# Designing a minibinder against an Okeania calcium-binding protein

A tryptophan, with its broad ring and hydrogen-bonding nitrogen, is the most distinctive residue at this site, amid strands and loops rich in acidic and polar side chains. The target is a calcium-binding protein from an unclassified Okeania, possibly just one domain of it.

Target sequence: MIGTGNAVGNFNASTDQTGVENWEESSEDEEIIGTNQNDTLIGNEGNDQITGRQGNDLLIGVNPDSNTPGRGEVDDIWGNRGTDIFVLGDEDVVYYDDGQTNTTGAEDLAVIYDFEPNRDRIQLHGNADDYQLQLSENQQHTQIFSIANQNQPELIALVQNHTELVLNSDQFNFV

Starting 80-residue minibinder: DEEEKFREEFLKLAKENKEEAKKEFKKYIKDFLEKYKDKLDEDEKEMNKQLLQSPEDMHWPERAARPLILLRRKEKELDQ

In silico complex, binder last:
């Protein structure tokens, strides 16, 4: 077993490539459900719903081996209970960042529905100075923008029901 | 097919009348929670309650359509 976790009911990504029609592409949004153990959940390509359940989970909505992880994707991510890590970047790249302001009619972001600031962490590439936090229009949620190498912020994530996140805190793990 | 048709109808409603689309979204989730409360665990119930608070921004309709589609898939599973 590779360390992809012990997810029960995990749907395989449609890496079966051939035979998938365009309409099946829109219906290939995956639902990936973890176990009550410490899981590593990888949504890969597509707009995915990821549910960690119990345990300390590593939640990755994208294909981390892609040259452009998360481009054109909207992933819905729940950690549920436990100490979870929401992975929005790695040592090489920012996820959900297409270098443009959401240009081709597709959104690319992670929506984190149940972040627990006292237990969970958000992993980001680089440094806190590469990001900006902003409240949503209704002032109930936090938007995470990447501002590295750009004058224009690029939205990469939305953290629901949190208005007091702090980039230089234990809530964020920079790599 | 059926999911794409549902997506198109929801997005059309949201474009024509965003407030009505919000009401339909919330109603669907509330009805789902009530109908299946004895078949859902606490995490599933909480996830659906959190959808009711989903942010309303320019991308909300596209974001809202997907959870509804996934709930429709879940309904088929729970009804069997």
């Amino acid at each position: 077993m590779i360390g992809t976790g012990n997810a029960v009911g995990n749907f395989n990504a449609s890496t079966d490539q051939t035979g998938v029609e365009n309409w099946e592409e829109s219906s290939e949004d995956e639902e990936i459900i973890g176990t009550n153990q410490n899981d590593t959940l990888i949504g890969n390509e597509g707009n995915d719903q990821i549910t960690g359940r119990q345990g300390n989970d590593l939640l990755i909505g994208v294909n981390p081996d892609s040259n452009t992880p998360g481009r054109g994707e909207v992933d819905d991510i729940w950690g549920n209970r436990g100490t979870d890590i929401f992975v929005l970047g790695d040592e090489d790249v920012v996820y959900y960042d297409d270098g443009q302001t959401n240009t081709t009619g597709a959104e690319d972001l992670a929506v984190i529905y149940d972040f627990e600031p006292n237990r969970d962490r958000i992993q980001l590439h680089g440094n806190a100075d590469d990001y900006q936090l902003q409240l949503s229009e209704n002032q109930q949620h936090t938007q995470i923008f990447s501002i590295a190498n750009q004058n224009q912020p690029e939205l990469i994530a939305l953290v629901q029901n949190h208005t007091e996140l702090v980039l230089n805190s234990d809530q964020f793990n920079f790599v | 097919d059926e999911e794409e048709k549902f997506r198109e109808e929801f997005l059309k409603l949201a474009k024509e009348n965003k407030e009505e689309a919000k009401k339909e979204f919330k109603k669907y989730i509330k009805d789902f929670l009530e109908k299946y409360k004895d078949k859902l665990d606490e995490d599933e119930k909480e996830m659906n309650k959190q959808l009711l608070q989903s942010p309303e921004d320019m991308h909300w309709p596209e974001r809202a359509a997907r959870p509804l589609i996934l709930l429709r898939r879940k309904e088929k599973e729970l009804d069997q």

All structures and outcomes here are a structural model's predictions, plausible but unverified by experiment. Each mutant makes replacements in the reference, the best binder design so far, and is compared with it.

## Mutant 1

Could Met47Asn and Leu70Phe cost the binder some of its grip on the target?

No, the predicted grip tightens, and this mutant becomes the reference. The starting design has no reliable placement. Now the binder's Asn47, in helix 3, rests on the target's Trp78 and hydrogen-bonds to it and Asn80. Phe70, in helix 4, lies against the target's Asp29, Glu30, Glu31 and Gln49. Either replacement could be responsible.

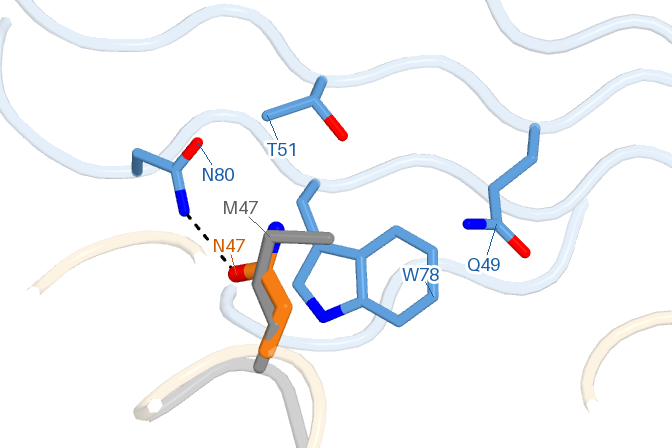
Met47Asn beside the target's Trp78 and Asn80, with the old side chain gray, the new one orange and target residues blue. The close-ups each come from a single predicted structure, whose polar contacts are dashed; the text follows the consensus of the predictions, so the two can differ.

## Mutant 2

How do Gln50Asn, Met58Pro and His59Thr affect the thermodynamic favourability of binding?

It is predicted to rise, and all three are carried forward. Asn50, in helix 3, keeps glutamine's hydrogen bond to the target's Trp78 and the backbone hydrogen bond with Gln160, and adds contact with Tyr113. Position 59 shifts from the target's Glu107 to Ala106, while loop position 58 has no lasting contact either way. The binder's Glu44 also gains a salt bridge to the target's Arg53. The credit cannot be divided.

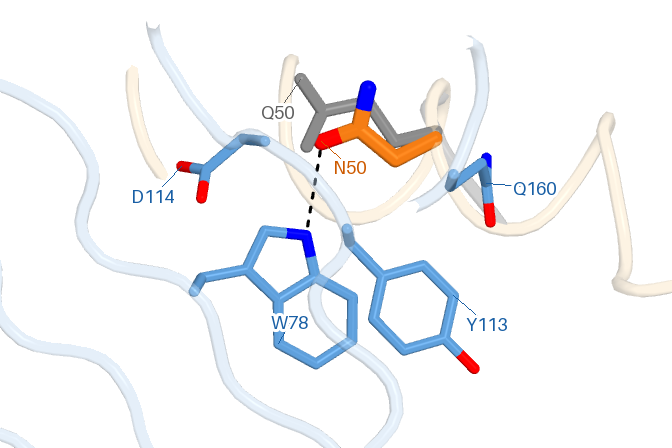
Gln50Asn near the target's Trp78, Tyr113 and Gln160.

## Mutant 3

Do Asp41Glu, Asn47Ile, Glu56Arg and Arg73Ile make the binder stick better?

No, predicted binding is far worse, with no trustworthy placement. In the reference, Asp41 pairs with the target's Arg53, Glu56 touches its Asn138, and Arg73 hydrogen-bonds to its Asp29 backbone. Isoleucine side chains cannot supply the hydrogen bonds at 47 and 73, which may contribute.

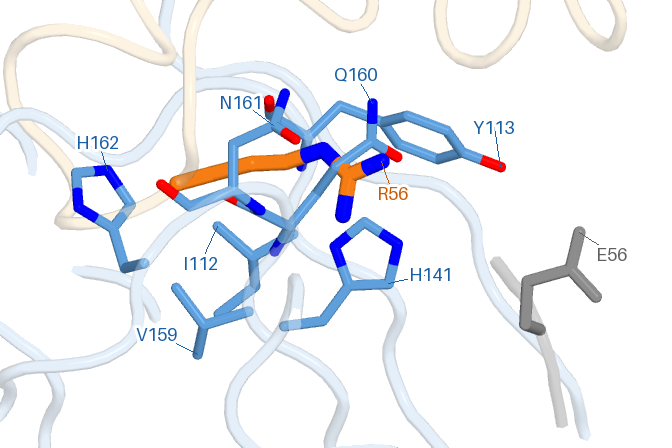
Glu56Arg, laid onto the reference pose, with the target's His141, Gln160 and Asn161.

## Mutant 4

Does Asp43Trp make this a better binder?

No, the model predicts a far worse one and cannot place it reliably. Asp43, in helix 3, touches the target's Asn80 and forms salt bridges with Arg53 and Arg81. This replacement comes alone, so the loss belongs to it: a bulky, uncharged ring probably suits those arginines much less than a compact acid.

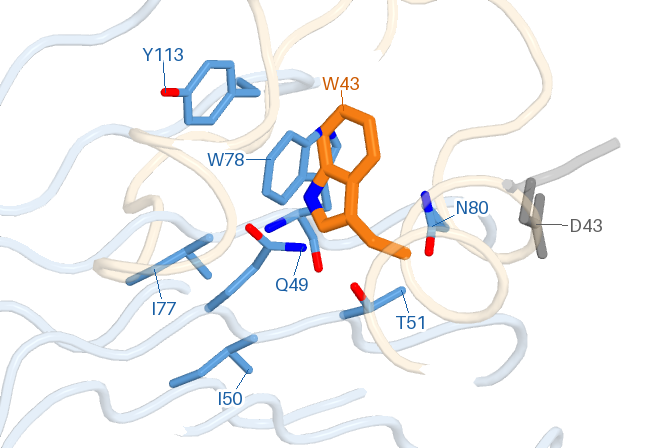
Asp43Trp, laid onto the reference pose, with the target's Thr51, Trp78 and Asn80.

## Mutant 5

After Glu44Asp, Asn47Phe, Pro55Phe and Arg66Asn, how well does the binder bind?

Much less well, by prediction, and its position becomes uncertain. The reference's Arg66, in helix 4, forms a salt bridge with the target's Asp76 and a hydrogen bond to its Val74 backbone. Asparagine lacks that charge and reach. The other replacements alter residues facing the target's Arg53, Trp78 and Leu158, so no single cause stands out.

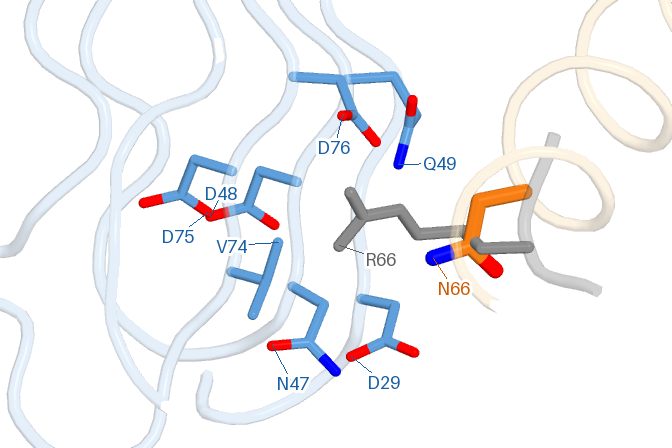
Arg66Asn with the target's Asp29, Val74 and Asp76.

## Mutant 6

Could Asp43Phe, Glu44Lys, Glu56Arg and Arg66Tyr loosen the binder's grip?

Yes, the predicted grip loosens greatly, leaving no dependable binding arrangement. Positions 43 and 66 lose the charges behind their salt bridges, and Lys44 brings a positive charge where glutamate pairs with the target's Arg53. Poor charge matching is a plausible explanation.

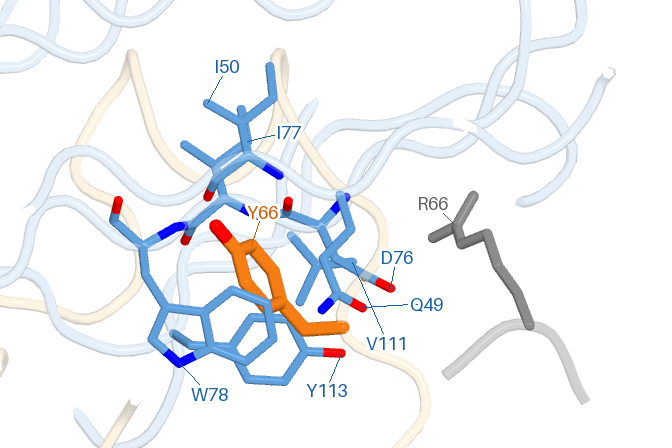
Arg66Tyr, laid onto the reference pose, with the target's Gln49, Asp76 and Trp78.

## Mutant 7

What do Glu44Ile, Ser54Gly, Arg63Tyr and Phe70Ile do to the favourability of binding?

It falls in the model. Ile44 trades a salt bridge for contact with the target's Ile33 and Thr51, and Gly54 loses serine's faint touch on His141. Tyr63 keeps the target's Val74 but loses Val111, while Ile70 loses Asp29 and Glu30. New polar contacts elsewhere apparently fail to offset helix 4's smaller footprint.

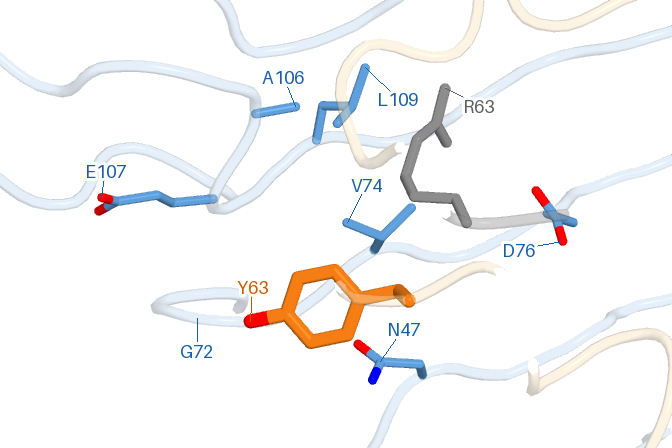
Arg63Tyr with the target's Val74, Asp76 and Leu109.

## Mutant 8

Does Gln53Glu help the binder stick to the target?

No, predicted binding stays roughly where it is, and the reference stands. Both side chains hydrogen-bond from helix 3 to the target's Asn161. They are similar in shape and both accept hydrogen bonds, which probably explains the tolerance.

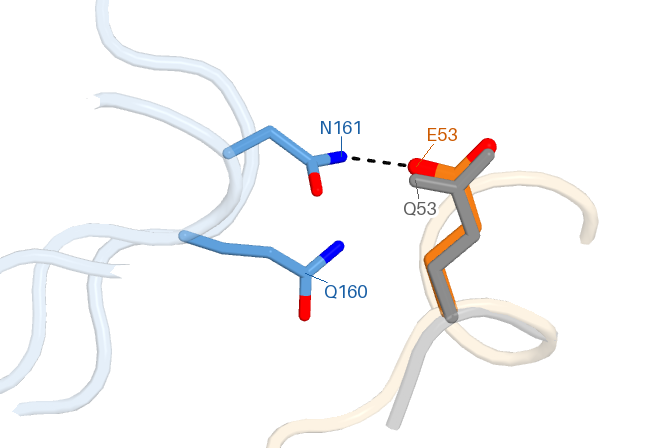
Gln53Glu beside the target's Gln160 and Asn161.

## Mutant 9

Do Asn50Phe, Arg63Leu, Ile69Val and Phe70Leu make a better binder?

No, a far worse one is predicted. Phe50 touches the target's Tyr113 and Asp114 but loses the hydrogen bond to Trp78, as does the binder's Asn47. Leu63 only grazes the target, and Leu70 loses the target's Glu30 and Glu31. Position 69 stays clear of the interface. Weakening both helices together may explain the size of the drop.

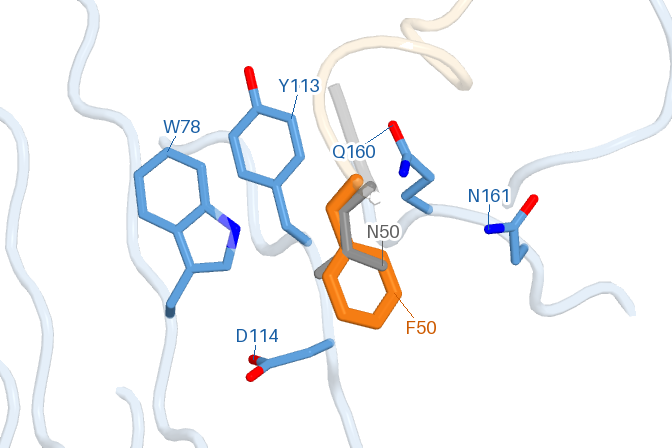
Asn50Phe with the target's Trp78, Tyr113 and Asp114.

## Mutant 10

With Ile69Thr, Phe70Leu and Arg73Ala, how well does the binder bind?

Less well, the model suggests. Leu70 touches only the target's Gln49, Ala73 loses the hydrogen bond to its Asp29 backbone, and Thr69 makes no lasting contact. The binder's Arg66 gains a salt bridge to that Asp29, yet the smaller side chains seem to leave this end of helix 4 poorly supported.

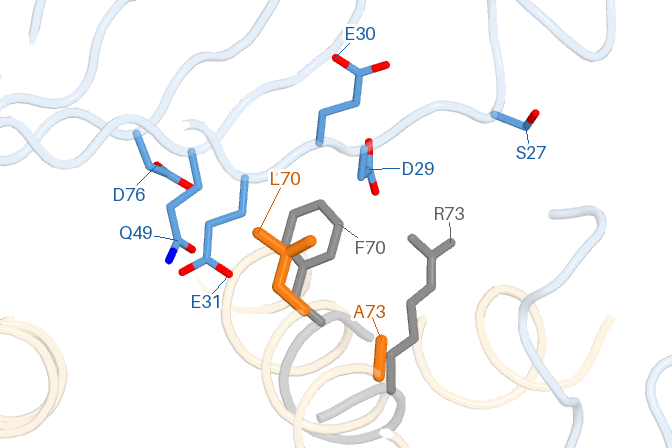
Phe70Leu and Arg73Ala with the target's Asp29, Glu30, Glu31 and Gln49.

## Mutant 11

Could Asn47Met, Thr59His and Phe70Leu cost the binder some grip?

Yes, the predicted loss is large. Met47 gives up asparagine's hydrogen bonds but lies against the target's Gln49, Thr51 and Trp78. His59 returns to the target's Glu107, and Leu70 again reaches only Gln49. The binder's Glu44 also loses its salt bridge. These three replacements restore starting residues, and their effects cannot be separated here.

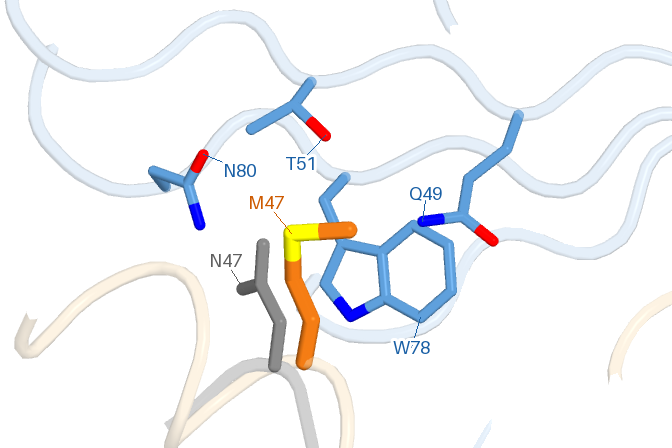
Asn47Met with the target's Gln49, Thr51, Trp78 and Asn80.

## Mutant 12

How does the favourability of binding respond to Asn47Ser, Leu51Val and Phe70Met?

It drops sharply in the prediction, and no credible placement emerges. The reference's Leu51 rests on the target's Trp78 and Tyr113. Shortening both it and residue 47 may leave that aromatic patch poorly covered, while methionine lacks Phe70's flat face.

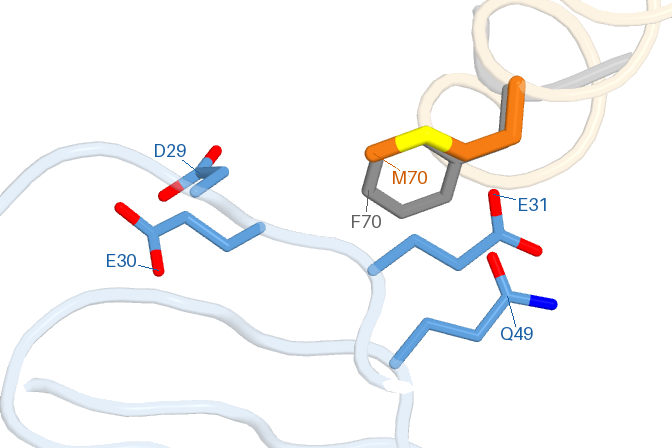
Phe70Met with the target's Asp29, Glu30, Glu31 and Gln49.

## Mutant 13

Do Lys30Glu, Asn47Met, Gln53Glu and Glu77Met make the binder stick better?

Yes, predicted binding improves, and this mutant becomes the reference. Met47 swaps hydrogen bonds for packing against the target's Thr51 and Trp78, and Glu53 keeps its bond to Asn161. Binder positions 30 and 77 make no lasting contact. The binder's Asn50, Pro55 and Thr59 gain packing, although Glu44 loses its salt bridge.

No replacement can claim the gain alone. Since Met47 also appears in mutant 11, the loss there more likely involves His59 or Leu70.

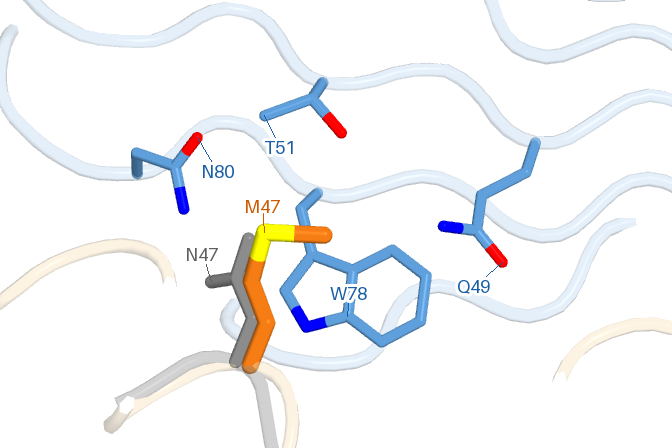
Asn47Met beside the target's Thr51 and Trp78.

## Mutant 14

Do Glu3Phe, Arg66Ser and Phe70Ser make this a better binder?

No, it is predicted to be far worse, without a reliable placement. Glu3, in helix 1, lies outside the interface. The likelier cause is in helix 4, where small serines can replace neither Arg66's salt bridge to the target's Asp76 nor Phe70's broad contact.

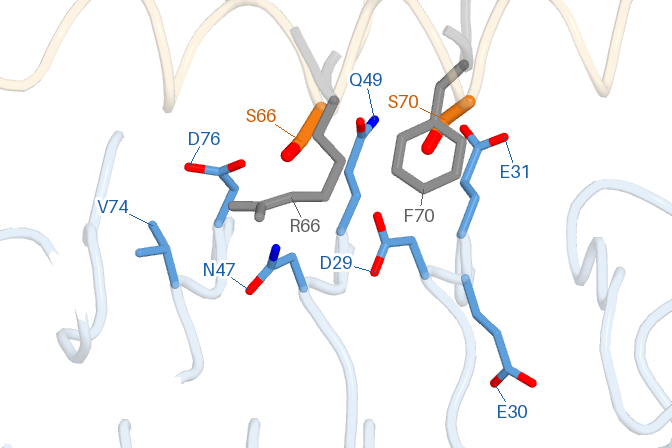
Arg66Ser and Phe70Ser with the target's Asp29, Glu31, Gln49 and Asp76.

## Mutant 15

After Asp43Glu, Glu44Ile and Arg73Glu, how well does the binder bind?

Far less well, according to the model. Glu43 keeps its charge but loses the salt bridges to the target's Arg53 and Arg81, hydrogen-bonding to Gln54 instead. Ile44 touches the target's Ile33, and Glu73 loses arginine's light contact with Asp29. Length may matter at 43, though an acid at 73 could also be repelled by the target's acidic patch.

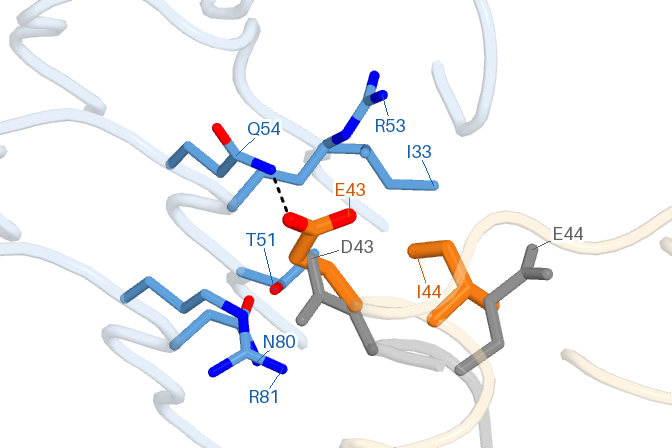
Asp43Glu and Glu44Ile with the target's Ile33, Arg53, Gln54 and Arg81.

## Mutant 16

Could Glu53His and Phe70Tyr weaken the binder's grip?

Yes, the predicted grip weakens greatly, and the placement becomes uncertain. Tyrosine's extra hydroxyl may fit poorly against the target's Asp29, Glu30, Glu31 and Gln49, or histidine may disturb the hydrogen bond to its Asn161. The contacts do not settle which.

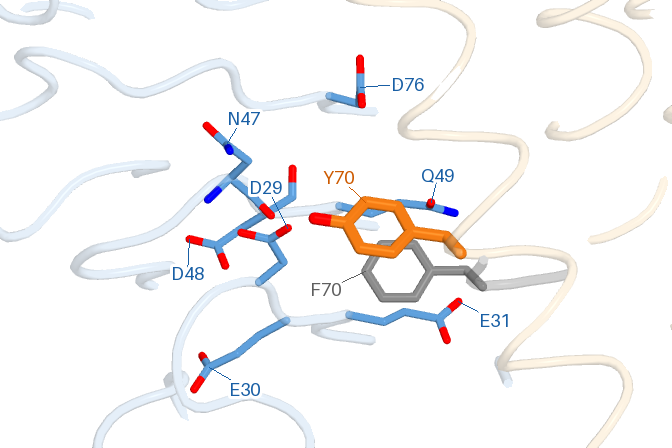
Phe70Tyr with the target's Asp29, Glu30, Glu31 and Gln49.

## Mutant 17

How is the favourability of binding affected by Pro67Ala?

It is predicted to go up, and the replacement is kept. Proline only brushes the target's Gln49 and Asp76, and alanine only Gln49. Elsewhere, the binder's Thr59 gains contact with the target's Val74, and Arg63 with Asp76, although Asp43 loses its salt bridge to the target's Arg53. Proline disrupts helical hydrogen bonding, so alanine probably lets helix 4 seat better.

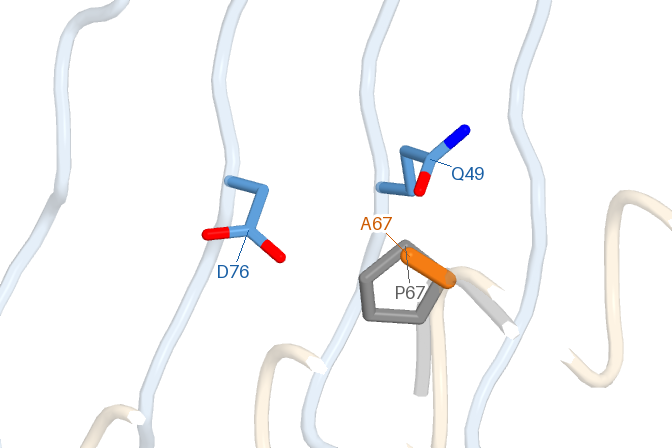
Pro67Ala beside the target's Gln49 and Asp76.

## What this target wants

Mutant 17 is the best design overall, with a confidently modelled interface and far better predicted binding than the starting design.

Final sequence: DEEEKFREEFLKLAKENKEEAKKEFKKYIEDFLEKYKDKLDEDEKEMNKNLLESPEDPTWPERAARALIFLRRKEKMLDQ

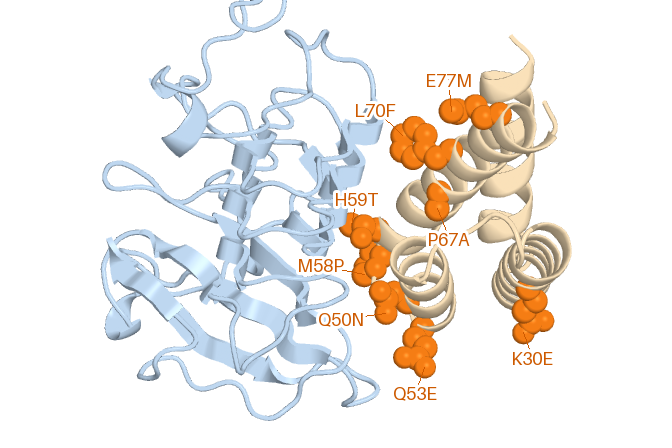
The final complex, with the target pale blue, the binder pale orange and side chains that differ from the start as orange spheres.

Around helix 3, the predictions favor aspartates at binder positions 41 and 43, facing the target's Arg53 and Arg81 respectively. They favor Met47 and Leu51 against the target's Trp78, although asparagine also serves at 47, and a small amide at 50 that hydrogen-bonds to that tryptophan. Glutamine or glutamate at 53 reaches the target's Asn161, and loop residue Pro55 nestles against its Val111, His141, Leu158 and Gln160.

In helix 4, they favor threonine at 59, long, positively charged arginines at 63 and 66 near the target's Val74 and Asp76, alanine at 67, and phenylalanine at 70 across the target's Asp29, Glu30, Glu31 and Gln49.

They disfavor a bulky ring at 43 and proline at 67, the two cases isolated by single replacements. Every mutant that gives up Arg63, Arg66 or Phe70 also fares worse in the model, but always with other replacements present, so the case for keeping those three is less direct.